# Side-chain changes in a minibinder against RadC

Target, the DNA repair protein RadC (possibly a single domain of it): METLNQKWQIVSEIELIYKSKIKTSERPQIKSSKDAYLLLKSSWDQGKIDYFEQFKILFLNHSFKALGLYEMSSGGITGTIVDLRMIFSAALKANATNIMITHNHPSGNTSPSEADKHMTAKIRQAGELLDIKLLDHLIITSETYYSFADEGAL

Starting minibinder, 69 residues: SDDPAEDTDEELIAAYERAKREIASAKRGGREAQAEAIALVMRGVRRGLTEREIRRTALRFMRRALAAM

Backbone model:
């Protein structure tokens, strides 16, 4: 059986080139936090998911189809909101109307920190004002995830 | 209602949304004004301003920019 993400990985590579030629019907559609987790896990560097904290943004269109995955870098979440400009400029360039933010916890603990909560609230507020909705924040490990939206924390 | 300082939240939101659309469709100066409005929003969020305060500030700027076009 093909891996869940083979078609999505192809679409993601082409989306990074801009003006993707892959048909919309071939892009992954995110219908749940579990869908998002599986996509993120399969696309995450397995040499890093358990070892280095990384912050990424999943860009989505109005139908919740994945447009691309942007890596902000390790330590992009520093408890400040200075990265708002980078997040939303990338989202605007990708023509995203929806985003999800995600980072991994190498420790395996999925509980959000207070810094995670504060940053999530700021990104959500900016998204409401800019018409780019934050659908969720996923904290992931190689085994499981925490969804801010599922837990009513968003 | 025309003055954001006197408007309900619903009226302020509607005026803010209209101004964003007008800026986005403007043929001259629209892109520059849009970029500045976005910067004002992000600055307000970083400063901890309320959504009402941010919308009012950005709307005031956008109205001035539109009037100058």
């Amino acid at each position: 059986m093909e891996t869940l993400n083979q078609k999505w990985q192809i679409v993601s590579e082409i989306e990074l080139i801009y003006k993707s030629k892959i048909k919309t019907s071939e892009r992954p559609q995110i219908k749940s936090s579990k869908d998002a987790y599986l996509l993120l896990k399969s696309s995450w560097d397995q040499g890093k998911i358990d070892y280095f904290e990384q912050f990424k943004i999943l860009f989505l269109n109005h139908s919740f189809k994945a447009l691309g995955l942007y890596e902000m870098s390790s330590g992009g979440i520093t408890g400040t909101i200075v990265d708002l400009r980078m997040i939303f400029s990338a989202a605007l360039k990708a023509n995203a109307t929806n985003i999800m933010i995600t980072h991994n916890h190498p420790s395996g603990n999925t509980s959000p920190s207070e810094a995670d909560k504060h940053m999530t609230a700021k990104i959500r507020q900016a998204g409401e004002l800019l018409d780019i909705k934050l659908l969720d924040h996923l904290i992931i490990t190689s085994e499981t995830y925490y969804s801010f939206a599922d837990e009513g924390a968003l | 209602s025309d003055d954001p300082a006197e408007d309900t939240d619903e009226e302020l939101i509607a005026a803010y949304e209209r101004a964003k659309r007008e800026i986005a469709s403007a043929k001259r100066g629209g892109r520059e004004a849009q970029a500045e409005a976005i910067a004002l929003v992000m600055r307000g969020v970083r400063r901890g301003l309320t959504e009402r305060e941010i919308r009012r500030t950005a709307l005031r700027f956008m109205r001035r920019a539109l009037a100058a076009m």

The site was largely helical, with the target's hydrophobic Leu84, Phe88, Ala126, Leu129 and Leu130 set among Arg85, Lys122, Gln125 and Asp131. Binder helix 2 laid Ile38, Val41, Met42 and Val45 across this surface, while helices 1 and 3 met it around target Leu129.

All structures and binding effects here were computed, and would need confirming by experiment. Each mutant was made from, and compared with, the incumbent, meaning the best design up to that point.

## 1. Val41 to Glu

As far as predicted binding went, changing binder Val41 to Glu was detrimental. The helix 2 valine had rested against target Leu129 and Leu130, and the mutant could not be placed reliably. A carboxylate was probably too costly to bury between leucines.

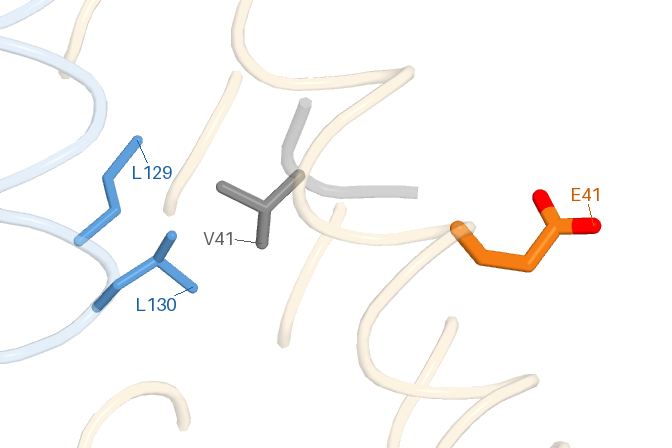
Val41 to Glu overlaid on the earlier pose, with the old side chain gray, the new one orange, and target Leu129 and Leu130 blue. Throughout, dashed lines are the polar contacts of just the one model drawn; the text follows the consensus of the predictions, so the two can differ.

## 2. Arg55 to Leu

The computed binding verdict on Arg55 to Leu in the binder: worsened. The helix 3 arginine had leaned on target Leu129, and its replacement left the pose uncertain. Hydrophobicity alone apparently could not substitute for arginine's reach or charge.

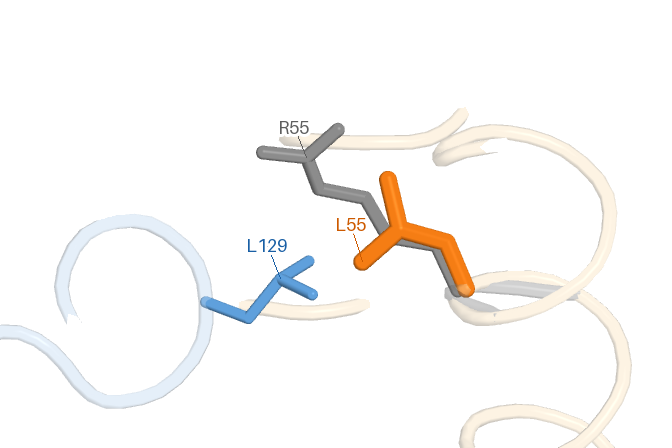
Arg55 to Leu on the earlier pose, beside target Leu129.

## 3. Leu49 to Phe

In the model, Leu49 to Phe rendered the binder less sticky toward the target. This loop residue had hydrogen-bonded through its backbone to target Gln125. No dependable complex emerged, perhaps because the ring disturbed the loop's shape.

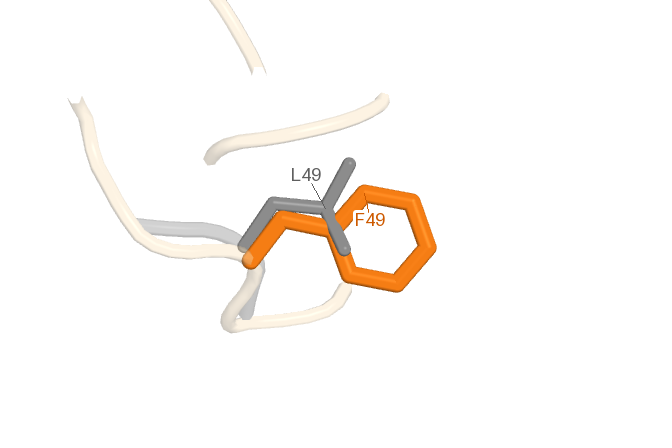
Leu49 to Phe on the earlier pose, with no target residue close enough to draw.

## 4. Val45 to Asn

For binding the target, changing binder Val45 to Asn was predicted to be detrimental. The helix 2 valine had sat among target Leu84, Lys122, Gln125 and Ala126, its backbone hydrogen-bonded to Lys122. The mutant's placement was unreliable, suggesting that a polar amide suited this enclosed spot poorly.

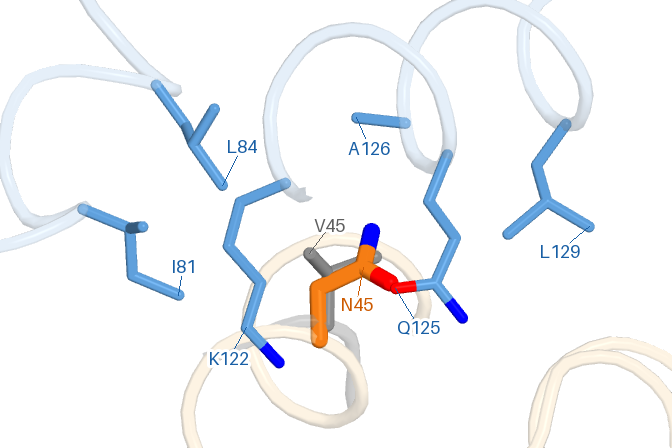
Val45 to Asn on the earlier pose, among target residues including Leu84, Lys122, Gln125 and Ala126.

## 5. Thr50 to Lys

The verdict on binder Thr50 to Lys was that modelled binding worsened. The loop threonine had only grazed target Gln125, yet the mutant had no convincing bound arrangement. So slight a contact did not explain the result.

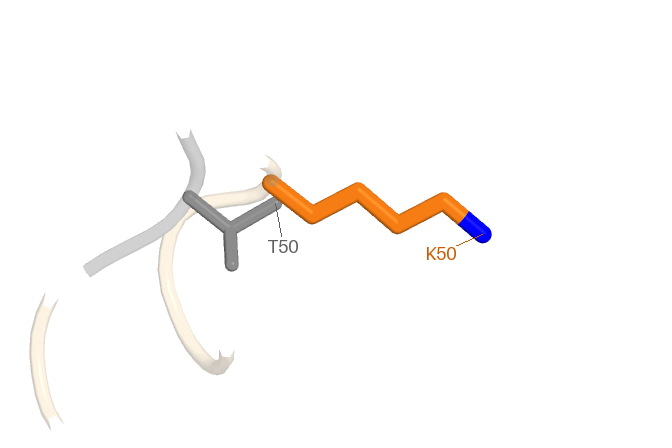
Thr50 to Lys on the earlier pose, with no target residue in drawing range.

## 6. Ile38 to Asp

Ile38 to Asp left the binder less sticky toward the target in the prediction. The helix 2 isoleucine had covered target Leu130, and with aspartate the pose became doubtful. A short, charged side chain was presumably a poor partner for that hydrocarbon surface.

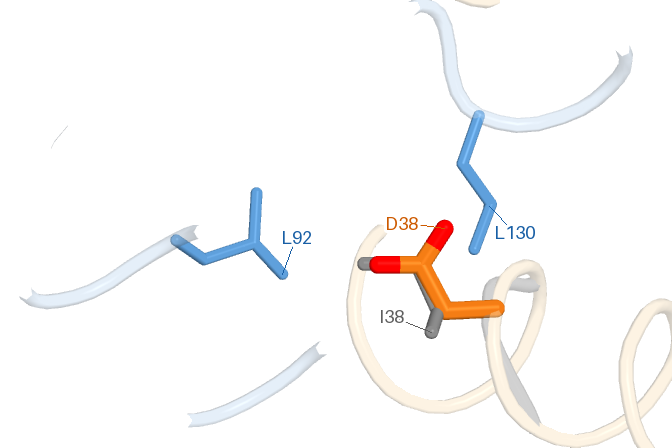
Ile38 to Asp on the earlier pose, near target Leu92 and Leu130.

## 7. Ala26 to Arg

As far as computed binding went, binder Ala26 to Arg was about neutral. Neither residue made lasting contact with the target from this loop, so the added charge probably stayed in solvent. The change was not carried forward.

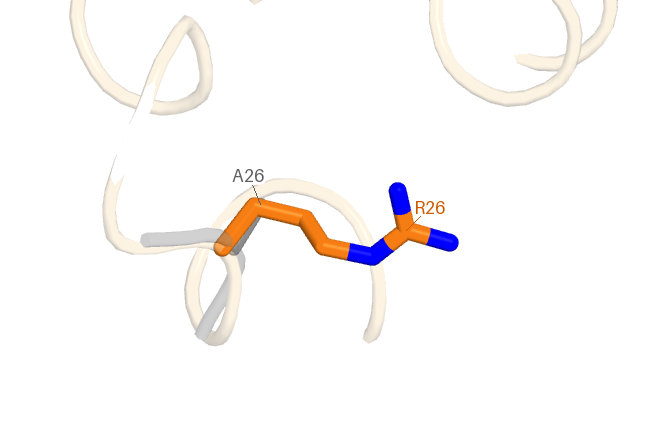
Ala26 to Arg, with the old binder laid onto the new pose and no target residue near enough to show.

## 8. Arg55 to Tyr

The predicted binding verdict on binder Arg55 to Tyr: worsened. Arginine had lain against target Leu129, whereas tyrosine gave no trustworthy complex. With both leucine and an aromatic ring faring worse, a long, flexible or positive side chain seemed preferred. The starting design remained the incumbent.

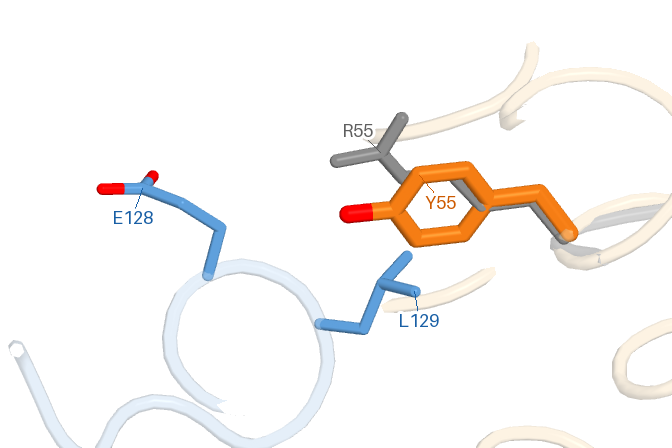
Arg55 to Tyr on the earlier pose, beside target Glu128 and Leu129.

## 9. Arg46 to Glu

As modelled, Arg46 to Glu made the binder stickier toward the target. The helix 2 arginine had merely brushed target Leu84, while glutamate met Ile81 and formed a salt bridge with Lys122. Binder Ile38 also reached target Leu92, and binder Met42 reached target Ile81 and Ala126, although binder Val45 lost its Leu84 contact and backbone hydrogen bond. Offering the lysine an opposite charge plausibly drove the gain. This mutant became the incumbent.

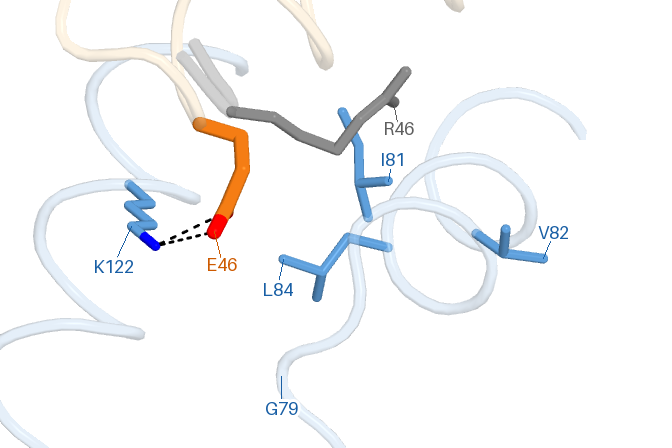
Arg46 to Glu, with target Gly79, Ile81, Val82, Leu84 and Lys122.

## 10. Lys20 to Thr

For predicted binding, changing binder Lys20 to Thr was highly detrimental. From helix 1, lysine had hydrogen-bonded to the backbone of target Leu129 and paired with the charge of Asp131. Short, uncharged threonine could probably do neither, and the mutant's position on the target was unresolved.

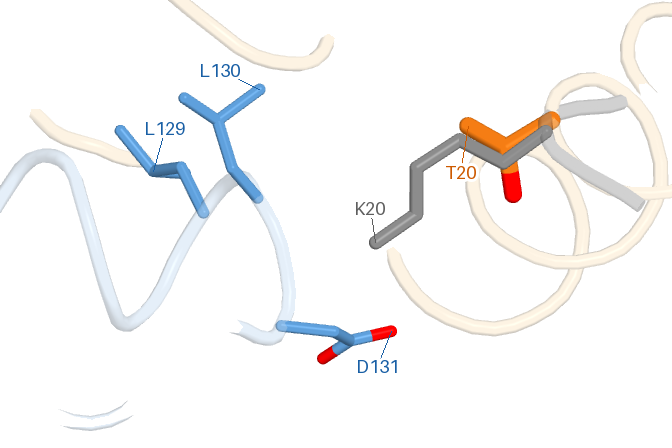
Lys20 to Thr, near target Leu129, Leu130 and Asp131.

## 11. Val41 to Leu

The verdict on binder Val41 to Leu was that computed binding worsened sharply. Valine had fitted against target Leu129 and Leu130, but leucine, though also hydrophobic, yielded no reliable pose. Together with the glutamate result, this suggested a tight space suited to a small nonpolar residue.

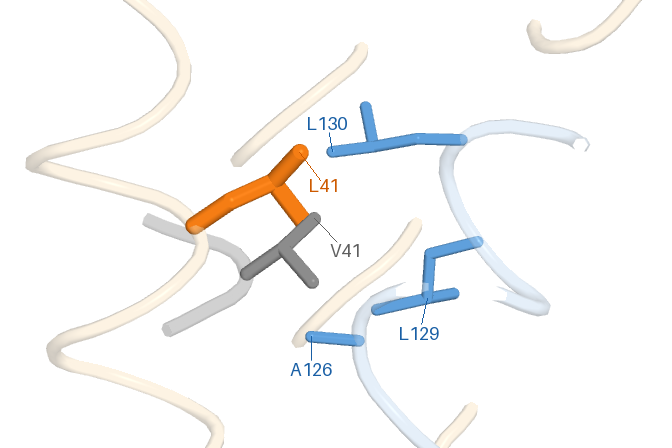
Val41 to Leu, facing target Ala126, Leu129 and Leu130.

## 12. Val45 to Gln

In the prediction, Val45 to Gln rendered the binder far less sticky toward the target. The incumbent's valine had nestled against target Lys122, Gln125 and Ala126, and the mutant could not be positioned with confidence. As with asparagine, an amide seemed a poor substitute for compact hydrocarbon.

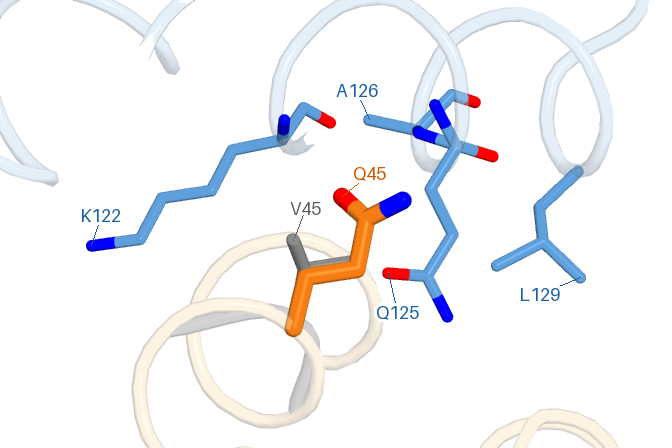
Val45 to Gln on the earlier pose, among target Lys122, Gln125, Ala126 and Leu129.

## 13. Glu17 to Asp

Where modelled binding was concerned, binder Glu17 to Asp was roughly neutral. Both helix 1 residues put a negative charge near target Asp131, so any repulsion presumably persisted. Binder Leu49 regained a backbone hydrogen bond to target Gln125, while binder Met42 lost touch with target Ile81. The incumbent kept its glutamate.

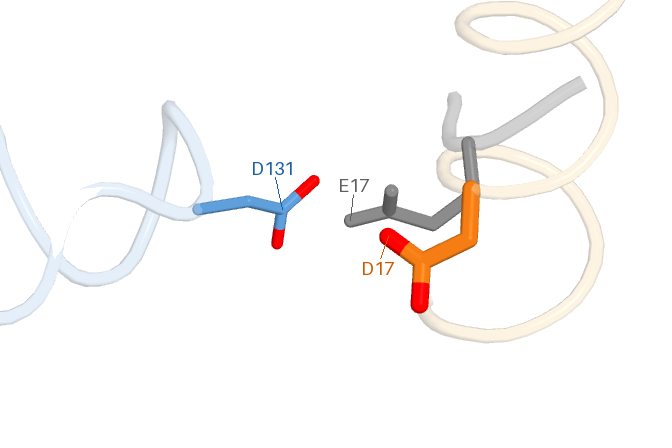
Glu17 to Asp, next to target Asp131.

## 14. Ala35 to Leu

The computed binding verdict on binder Ala35 to Leu: greatly improved. Alanine had made no consistent target contact from helix 2, whereas leucine reached target Ser89 and Leu92. Binder Arg31 also settled against Leu92. The larger side chain likely extended the buried hydrophobic surface, and the change joined Glu46 in the new incumbent.

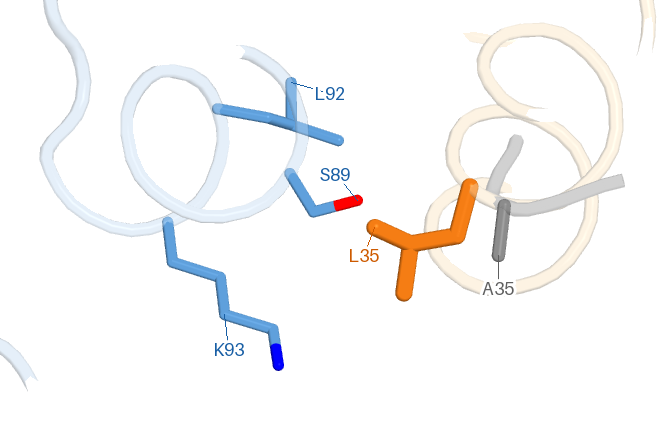
Ala35 to Leu, with target Ser89, Leu92 and Lys93.

## 15. Ile38 to Asn

Ile38 to Asn was predicted to make the binder much less sticky toward the target. Isoleucine had spanned target Phe88, Leu92 and Leu130, but asparagine kept only Leu130. Binder Arg31 and Gln34 came away from target Leu92, and binder Leu35 from Ser89, though binder Val45 and Glu46 picked up target Leu84. Like aspartate, asparagine seemed too short and polar for this patch.

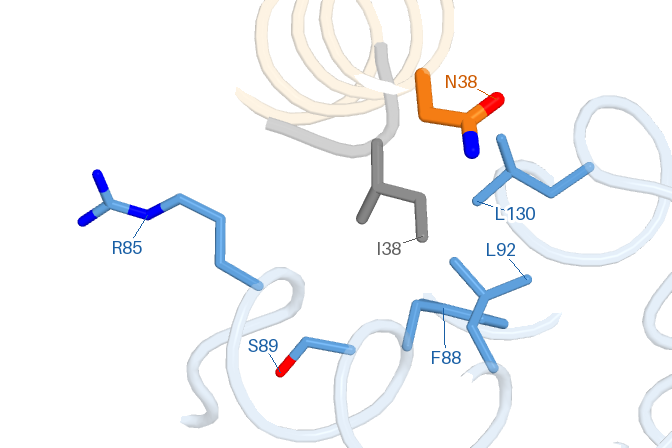
Ile38 to Asn, among target Arg85, Phe88, Ser89, Leu92 and Leu130.

## 16. Arg31 to Ala

As far as expected binding went, binder Arg31 to Ala was detrimental. The helix 2 arginine had rested on target Leu92, while alanine held no persistent contact. The long side chain had probably helped cover that leucine.

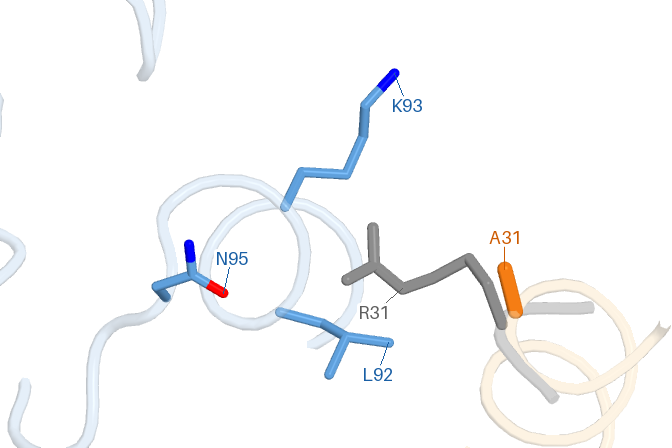
Arg31 to Ala, near target Leu92, Lys93 and Asn95.

## 17. Glu51 to Val

The verdict on binder Glu51 to Val was that predicted binding worsened. The helix 3 glutamate had touched target Gln125 and Leu129, and valine retained only Gln125. Binder Arg43 also came near the similarly charged target Arg85. Either lost reach or new repulsion could have contributed.

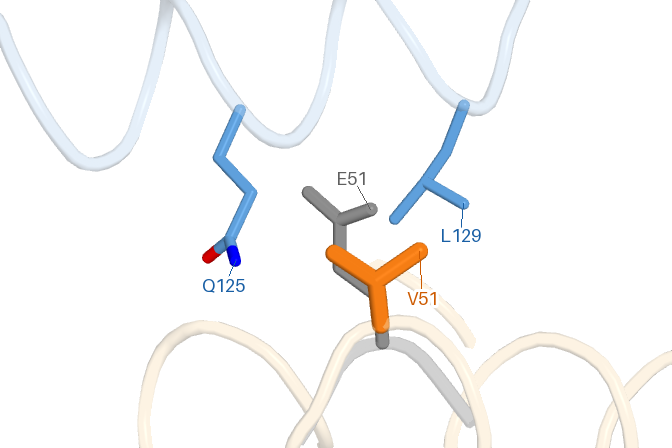
Glu51 to Val, beside target Gln125 and Leu129.

## 18. Met42 to Val

In the model, Met42 to Val rendered the binder stickier toward the target. The helix 2 methionine had spread over target Ile81, Leu84, Arg85, Phe88 and Ala126, whereas valine met only Leu84 and Arg85. The contacts alone did not explain the gain, though a compact, less flexible side chain may have seated more easily. This mutant became the incumbent.

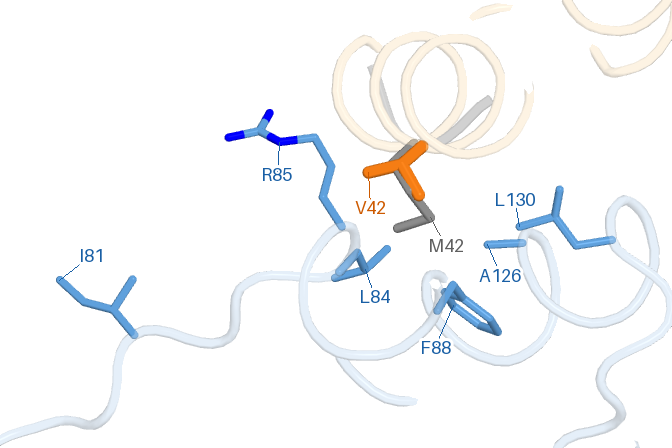
Met42 to Val, among target Ile81, Leu84, Arg85, Phe88, Ala126 and Leu130.

## 19. Glu46 to Tyr

For computed binding, changing binder Glu46 to Tyr was strongly detrimental. Glutamate by then only skimmed target Leu84 and Lys122, yet tyrosine left no credible pose. Since glutamate had also outperformed arginine, negative charge or modest bulk probably mattered here, though such light contacts could not establish that.

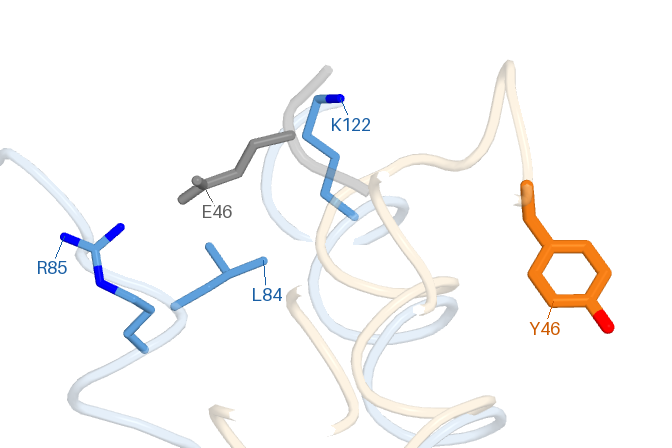
Glu46 to Tyr on the earlier pose, near target Leu84, Arg85 and Lys122.

## The final design and what the target favored

The best design overall: SDDPAEDTDEELIAAYERAKREIASAKRGGREAQLEAIALVVRGVERGLTEREIRRTALRFMRRALAAM

It carried Arg46 to Glu, Ala35 to Leu and Met42 to Val, all on helix 2. Its predicted binding was far better than that of the start, and its interface was modelled with confidence.

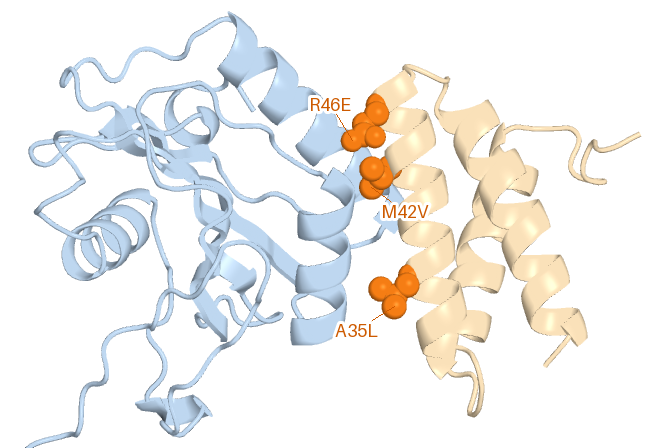
The final complex, with the target pale blue, the binder pale orange and side chains differing from the start as orange spheres.

The predictions favored a closely fitted hydrophobic face on binder helix 2. Larger side chains, Leu35 and Ile38, suited the area around target Leu92, supported by the long Arg31. Compact valines suited positions 41, 42 and 45, facing the surface formed by target Leu84, Ala126, Leu129 and Leu130.

Around that face, they favored opposite charges: binder Lys20 with target Asp131, and binder Glu46 near target Lys122, although the latter salt bridge did not persist. Target Leu129 remained a hub, its backbone hydrogen-bonded by binder Tyr16 and Lys20, with Val41, Ile54 and Arg55 gathered against it. Tyr16 and Ile54 were never varied.

In the binder, the predictions argued against polar or charged residues at 38, 41 and 45, extra bulk at 41, aromatic rings at 46, 49 and 55, lysine at 50, and the shorter replacements tried at 20, 31, 51 and 55.